# Mutants of a nanobody designed against MobC

The target was the plasmid mobilization relaxosome protein MobC from Oscillospiraceae.

Target sequence: MSRNIVRHLRFSKSEYEAVSRKASYLKMPKGRFIRKIAVQGNMKRYDLYELRKITRAFNYCGDSLGQIRKIAETEKSEYLPEIENLQDRFLNISKSFEKEIKKLRPNVLL

Starting nanobody, numbered sequentially along the chain: QVQLQESGGGSVQAGGSLTLSCAASGYAFRYKSMGWFRQAPGKENEGVAAISIDGSDTTYADSVKGRFTISRDNAKDTVYLRMNSLKPEDTAIYYCASGLLADLEGDLVNYWGQGTQVTVSS

The two are predicted to dock like this:
């Protein structure tokens, strides 16, 4: 195996201590730990493109549902309770999605 | 289409208080998480505070924790940032942000306000 490319990195004291602590926890040399995270670490850039599209779609659906509810109220529609139930379901799904996306954020730690 | 309008900015002496408001229009506010970001001259944009869709989860930058409070009023389609014990380093343009995810990263924000200036004199 050939590792003949060298790059110099500067760390703050706190950054280096964090790297050292994580590498030590895994019983791994610091150089190997840094390479492993950089090479095999999770890059979220393309996920952000798809997540942005999904969040935009959620916002659009929420706005549309709000407009539909308003029309139903104005016209005193007999289906208003069913529309309100759909709004409650959409709110619950939105909250669940928010929670799951938060878990998927790039994890900087162990 | 979502439109966000900030208000409540201005000048204040160090140690003073301000409350920023962000009014949302043209959409269903209750399905969106909200946040505040700021940009000081010569510095990068940074997340200040965020509040989840139902208001149960709030997040603050370490630099403002204990001094700033984010809240939301779904009846008025408005999010607030109450800023106490203001310091000169809090001087910045403050931006309201809206999206599905309430955090300080900003990369999943779908809509931004135009900004409001806050100036804190020593």
């Amino acid at each position: 195996m050939s590792r003949n490319i060298v790059r110099h990195l500067r760390f703050s004291k706190s950054e280096y201590e964090a790297v050292s602590r994580k590498a030590s926890y895994l019983k791994m040399p610091k150089g190997r730990f840094i390479r492993k995270i950089a090479v095999q670490g999770n890059m979220k850039r393309y996920d952000l493109y798809e997540l942005r599209k999904i969040t935009r779609a959620f916002n659009y659906c929420g706005d549309s549902l709000g407009q539909i509810r308003k029309i139903a109220e104005t016209e005193k529609s007999e289906y208003l309770p069913e529309i309100e139930n759909l709004q409650d379901r959409f709110l619950n799904i939105s909250k669940s999605f928010e929670k799951e996306i938060k878990k998927l954020r790039p994890n900087v730690l162990l | 289409q979502v439109q966000l309008q900030e208000s409540g900015g201005g000048s204040v002496q160090a140690g003073g208080s301000l409350t920023l408001s962000c009014a949302a229009s043209g959409y269903a506010f209750r399905y969106k998480s909200m946040g505040w970001f700021r940009q000081a001259p010569g510095k990068e944009n940074e997340g200040v505070a965020a509040i989840s869709i139902d208001g149960s989860d709030t997040t603050y930058a370490d630099s403002v924790k204990g001094r700033f409070t984010i809240s939301r009023d779904n009846a008025k389609d408005t999010v607030y940032l109450r800023m106490n014990s203001l310091k000169p380093e809090d001087t910045a343009i403050y931006y309201c942000a809206s999206g599905l995810l309430a955090d300080l990263e900003g990369d999943l924000v779908n809509y931004w306000g135009q900004g409001t200036q806050v100036t804190v004199s020593s």

All structures and binding outcomes below were predicted by computer, not measured.

## Y31P/I53M/Y111K

In the starting design, the first reference, CDR1 residue Y31 lay against target G62, F90 and L91 and hydrogen-bonded to Q87. I53 in CDR2 met target S94, K95 and E98, and Y111 in CDR3 met target N59. Under Y31P/I53M/Y111K, predicted affinity moved downward. The mutant could not be placed reliably. Losing an aromatic ring from a hydrophobic patch was one plausible cause.

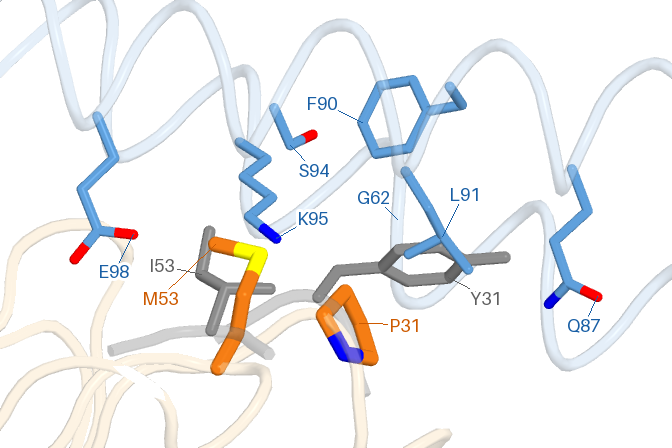
Binder I53M and Y31P near target F90, L91 and E98, with old side chains gray, new ones orange and target residues blue. In every panel, a dashed line is a polar contact in that particular model; the text counts only contacts that most of the models share.

## K32P/L108G

K32 in CDR1 touched target N59 and formed a salt bridge with D63, while L108 in CDR3 rested against target L48, L51 and R52. The call for K32P/L108G was that predicted binding was down. No dependable binding mode emerged. Proline may have distorted CDR1, and glycine offered nothing to cover the target leucines.

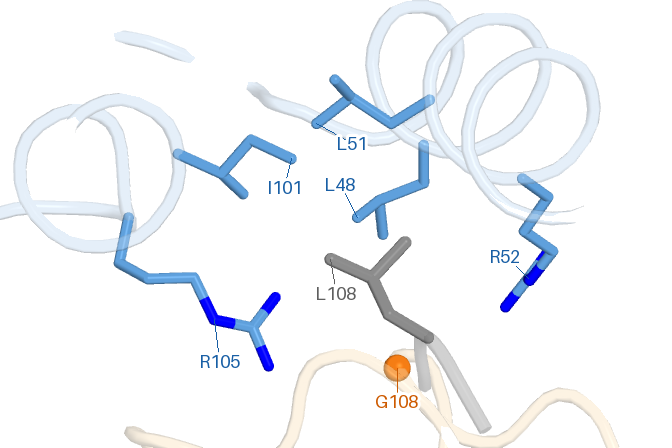
Binder L108G, overlaid on the reference pose, near target L48, L51 and R52.

## A102Y/D107L

In CDR3, A102 grazed target E98. D107 touched target L48, hydrogen-bonded to R52 through the backbone and formed a salt bridge with R105. These mutations likely made the nanobody a looser binder than the reference. The resulting complex was uncertain. Leucine could not pair with arginine, and tyrosine may have been too bulky.

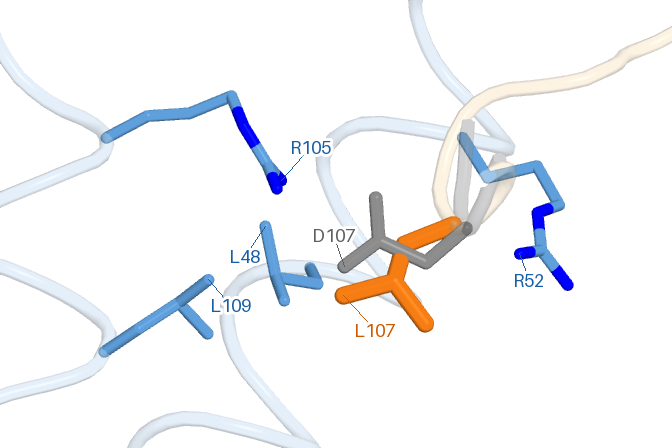
Binder D107L near target L48, R52 and R105.

## A28L/L108F

A28 in CDR1 made marginal contact with target G62 and D63, and L108 sat by target L48, L51 and R52. With A28L/L108F, modelled affinity fell. The new contacts could not be established. Both mutations added bulk, so crowding at either site was a possible explanation.

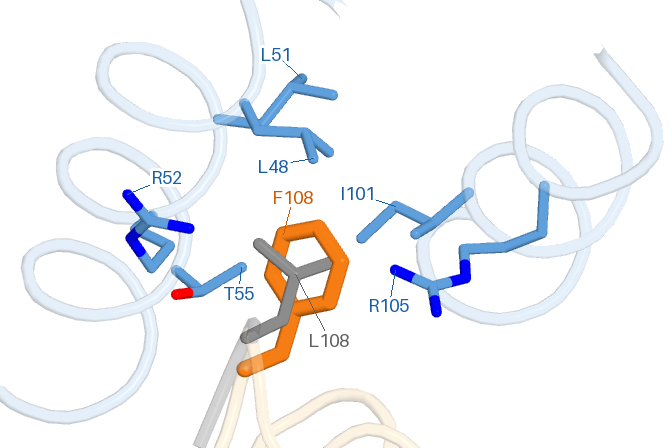
Binder L108F near target L48, L51 and R52.

## R30I/Y31F/E105Y

In CDR1, R30 formed a salt bridge with target D88, and Y31 hydrogen-bonded to target Q87 beside F90 and L91. E105 in CDR3 lay against target R105. The prediction for R30I/Y31F/E105Y was that binding was up, and this mutant became the reference.

I30 now touched target Q87. F31 lost the hydrogen bond but kept its neighbors and added target L65, while Y105 covered target R105 and L109. Binder Y27 shifted from target D63 to G66, Q67 and K70. Broader nonpolar contact probably outweighed the lost polar bonds, although no single mutation could be credited.

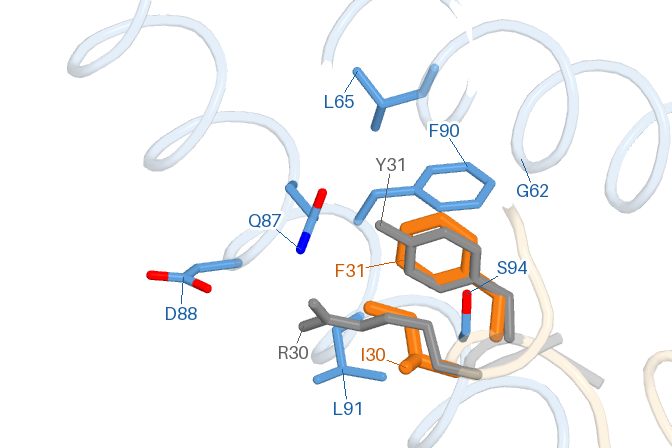
Binder Y31F and R30I near target L65, Q87, D88, F90 and L91.

## F31S/S52R

F31 occupied the patch formed by target G62, L65, Q87, F90 and L91, and S52 in CDR2 brushed target E98. The mutant was expected to bind more loosely than the reference. Its position on the target was unresolved. Like proline earlier, serine probably left the hydrophobic patch uncovered, though the long arginine may also have interfered.

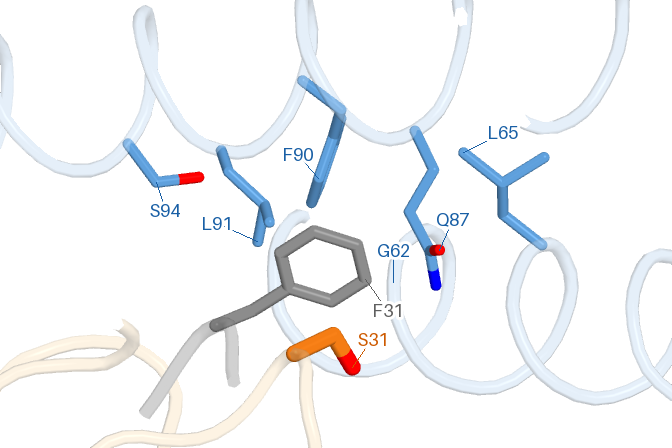
Binder F31S near target L65, F90 and L91.

## D54S/D57N/L100K

In CDR2, D54 touched target K95 and D57 formed a salt bridge with target K102. L100 in CDR3 nestled among target T55, F58, S94, F97 and I101. Under these mutations, computed affinity dropped sharply. No convincing complex was obtained. Lysine brought charge to a largely hydrophobic site while acids facing target lysines were removed, and either change could have been costly.

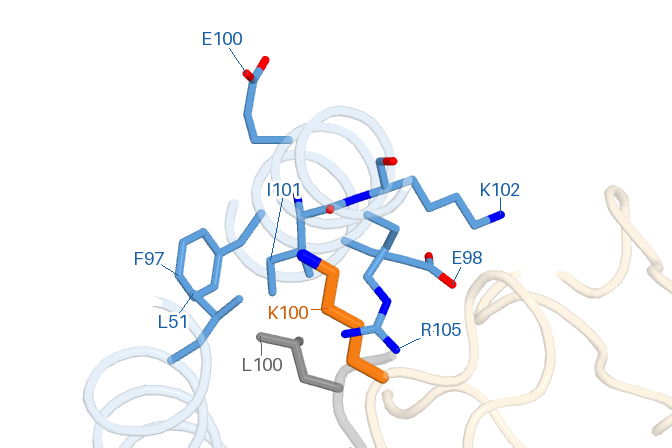
Binder L100K, overlaid on the reference pose, near target F97, E98 and I101.

## D107R/N110K

D107 paired with target R105 and also contacted L48 and R52, while N110 in CDR3 hydrogen-bonded to target N59. For D107R/N110K, the call was weaker predicted binding.

R107 kept the backbone bond to target R52 and reached target L110, but lost the salt bridge. K110 traded its hydrogen bond for a salt bridge with target D63, and binder Y105 lost target L109. Placing arginine between target arginines may have cost more than the new contacts returned.

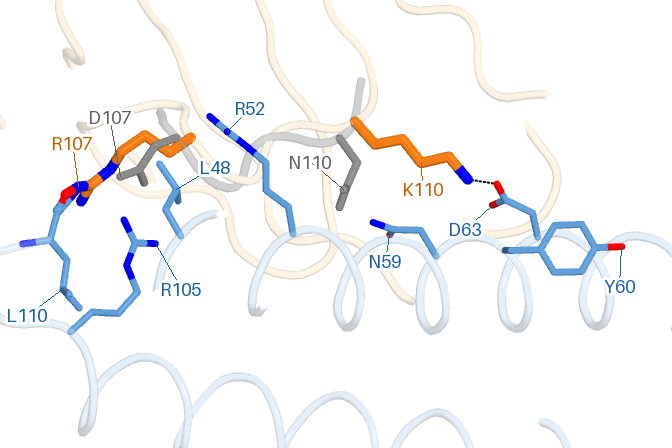
Binder D107R and N110K near target R52, N59, D63 and R105.

## Y27K/G99L

Y27 in CDR1 lay along target G66, Q67 and K70, and G99 in CDR3 only skimmed target N59. These mutations likely made the nanobody a much looser binder. The mutant had no well-defined placement. Lysine may have been repelled by target K70, or leucine may not have fitted where glycine had been.

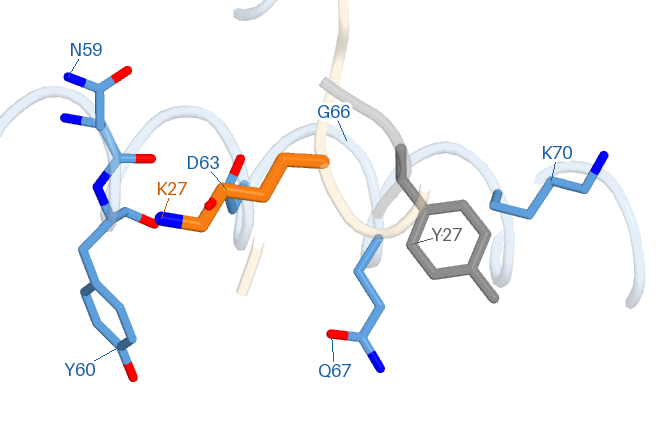
Binder Y27K, overlaid on the reference pose, near target G66, Q67 and K70.

## A28G/L100V/L101V

A28 now rested on target D63. L100 contacted target T55, F58, S94, F97 and I101, and neighboring L101 met target I101, K102 and R105. Under A28G/L100V/L101V, predicted affinity moved upward, and all these mutations were carried into the new reference.

G28 lightly touched target G62, D63 and G66. V100 retained target F58 and F97, and V101 retained target I101. The reduced contacts did not explain the gain, though smaller side chains may have let the loops sit more comfortably.

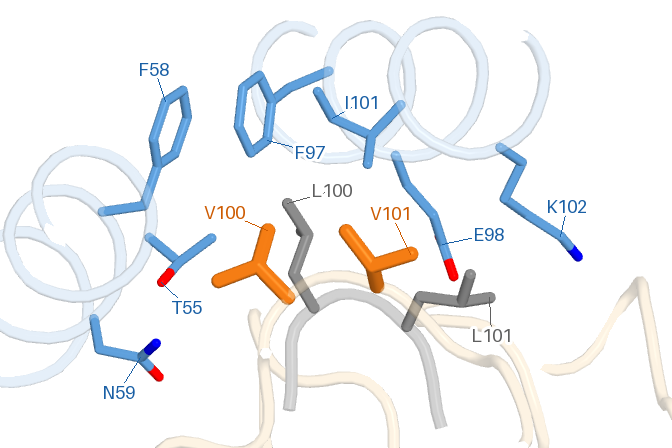
Binder L100V and L101V near target F58, F97 and I101.

## D103I/L104I/D107S

In CDR3, D103 and D107 both formed salt bridges with target R105, whereas L104 had no stable partner. The computed verdict for this mutant was that binding was down.

Neither isoleucine engaged the target consistently, and S107 only grazed target L48 and R52. Contacts shifted elsewhere, with binder N110 gaining target R56 but losing its bond to T55. Leaving target R105 without its acidic partners was the likeliest cause, consistent with the earlier replacements of D107.

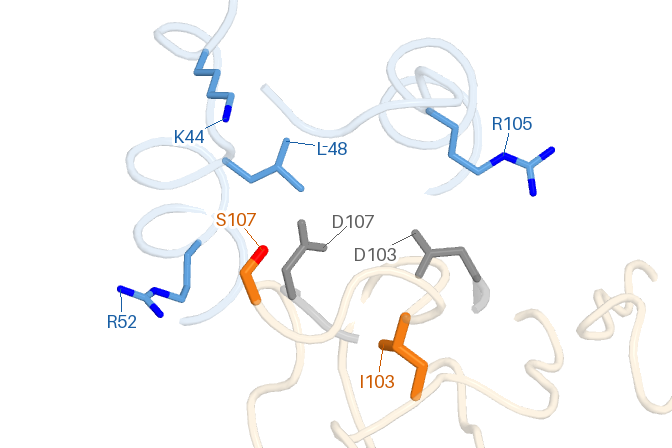
Binder D107S and D103I near target L48, R52 and R105.

## K32H/A102V

K32 hydrogen-bonded to target N59 and formed a salt bridge with D63, while A102 made a backbone hydrogen bond to target E98. K32H/A102V likely made the nanobody a tighter binder, and this mutant became the reference.

H32 kept the bond to target N59 without the salt bridge, and the backbone bond at V102 switched to target K102. Binder Q1 and Y27 picked up target D63, while binder D57 lost its salt bridge with target K102. These exchanges suggested a subtle repositioning but gave no clear reason for the gain.

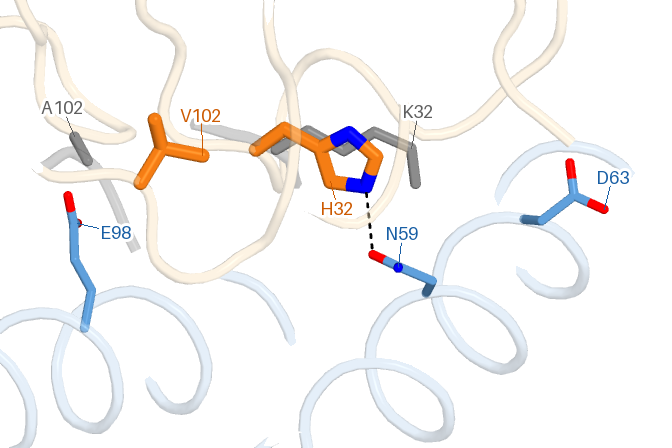
Binder K32H and A102V near target N59, D63 and E98.

## I53P/N110S

I53 lay against target S94, K95 and E98, with a backbone hydrogen bond to E98. N110 hydrogen-bonded to target T55 and N59. With I53P/N110S, modelled affinity declined.

P53 touched only target L91, and S110 kept only the bond to target N59. Binder D54 gained a salt bridge with target K95, but V101 and V102 lost target K102. Proline lacks a backbone NH and serine has a shorter reach, which plausibly accounted for the lost bonds at the mutated sites.

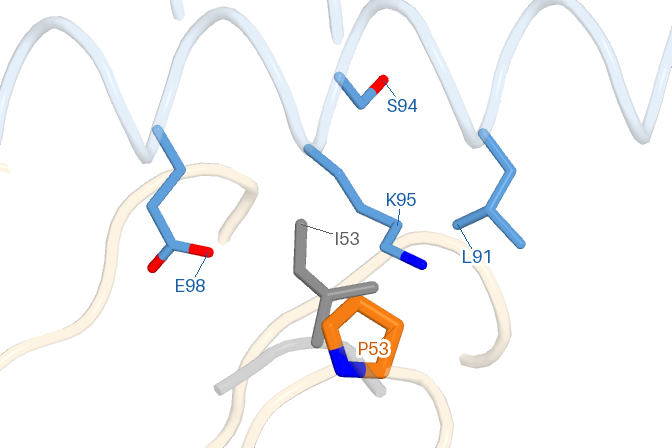
Binder I53P near target L91, S94, K95 and E98.

## V109A/N110D

V109 in CDR3 had no persistent target contact, and N110 bridged target T55 and N59. The call for V109A/N110D was that predicted binding was essentially flat, so the reference was retained.

A109 also made no steady contact. D110 kept the bond to target N59 and exchanged the one to T55 for a salt bridge with R56, apparently an even trade.

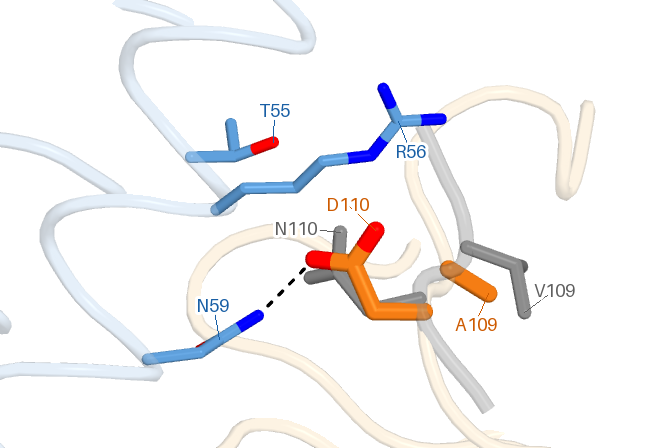
Binder N110D and V109A near target T55, R56 and N59.

## V100P/V101D/N110K

V100 contacted target T55, F58, S94 and F97, V101 contacted target F97, I101 and K102, and N110 bonded to target T55 and N59. This mutant was expected to bind far more loosely than the reference. It could not be positioned with confidence. Proline may have bent CDR3, aspartate put charge against hydrophobic residues, and lysine may have been repelled by target R56.

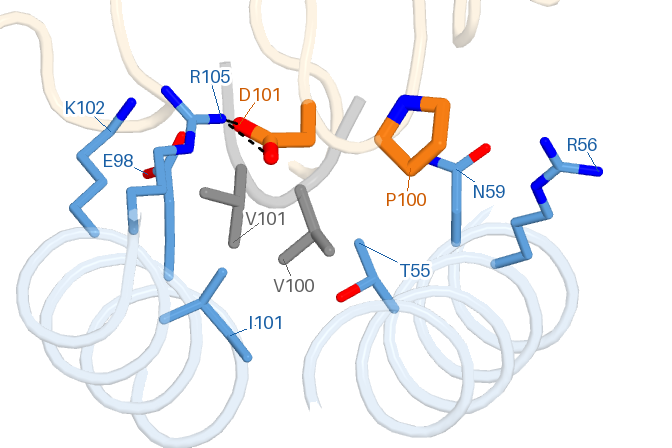
Binder V100P and V101D near target T55, I101 and K102.

## M34N/V109A/N110D

Neither M34 in CDR1 nor V109 touched the target consistently, while N110 held target T55 and N59. Under M34N/V109A/N110D, predicted affinity hardly moved, and the reference stayed in place.

N34 and A109 remained without stable partners, and D110 again engaged target R56 and N59. The resemblance to V109A/N110D suggested that M34N mattered little to this interface.

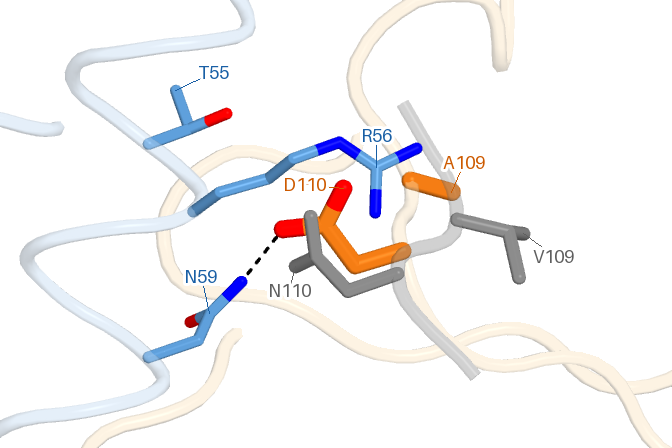
Binder N110D and V109A beside target T55, R56 and N59.

## Final design

The best design carried A28G/R30I/Y31F/K32H/L100V/L101V/A102V/E105Y. It was predicted to bind far better than the starting nanobody, and its interface was modelled with moderate confidence.

Final sequence: QVQLQESGGGSVQAGGSLTLSCAASGYGFIFHSMGWFRQAPGKENEGVAAISIDGSDTTYADSVKGRFTISRDNAKDTVYLRMNSLKPEDTAIYYCASGVVVDLYGDLVNYWGQGTQVTVSS

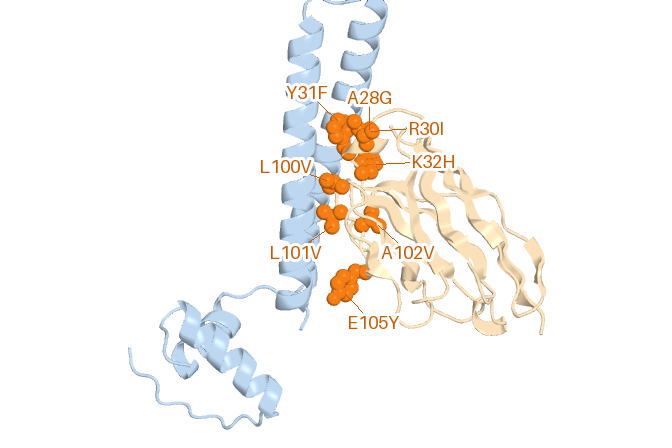
The final complex, with the target pale blue, the binder pale orange and side chains differing from the start as orange spheres.

## What the predictions favored

The predictions favored hydrophobic coverage of the target helices. This meant an aromatic ring at binder position 31 against target F90 and L91, compact valines at 100 and 101 against target F58, F97 and I101, and leucine at 108 against target L48 and L51. Binder Y27, I30, I53 and Y105 extended that coverage, with glycine at 28 and valine at 102 alongside.

Among polar contacts, the favored designs kept binder D103 and D107 paired with target R105. Target N59 was served by hydrogen bonds from histidine at binder position 32 and either asparagine or aspartate at 110. The salt bridges of binder R30 and K32 appeared dispensable.

Because mutations were always combined, individual effects remained inferences. With that limit, the predictions argued against charge at binder positions 100 and 101, lysine at 27 or 110, and proline at contacting loop positions. They also disfavored removing the ring at 31, resizing L108 and replacing the aspartates that faced target R105.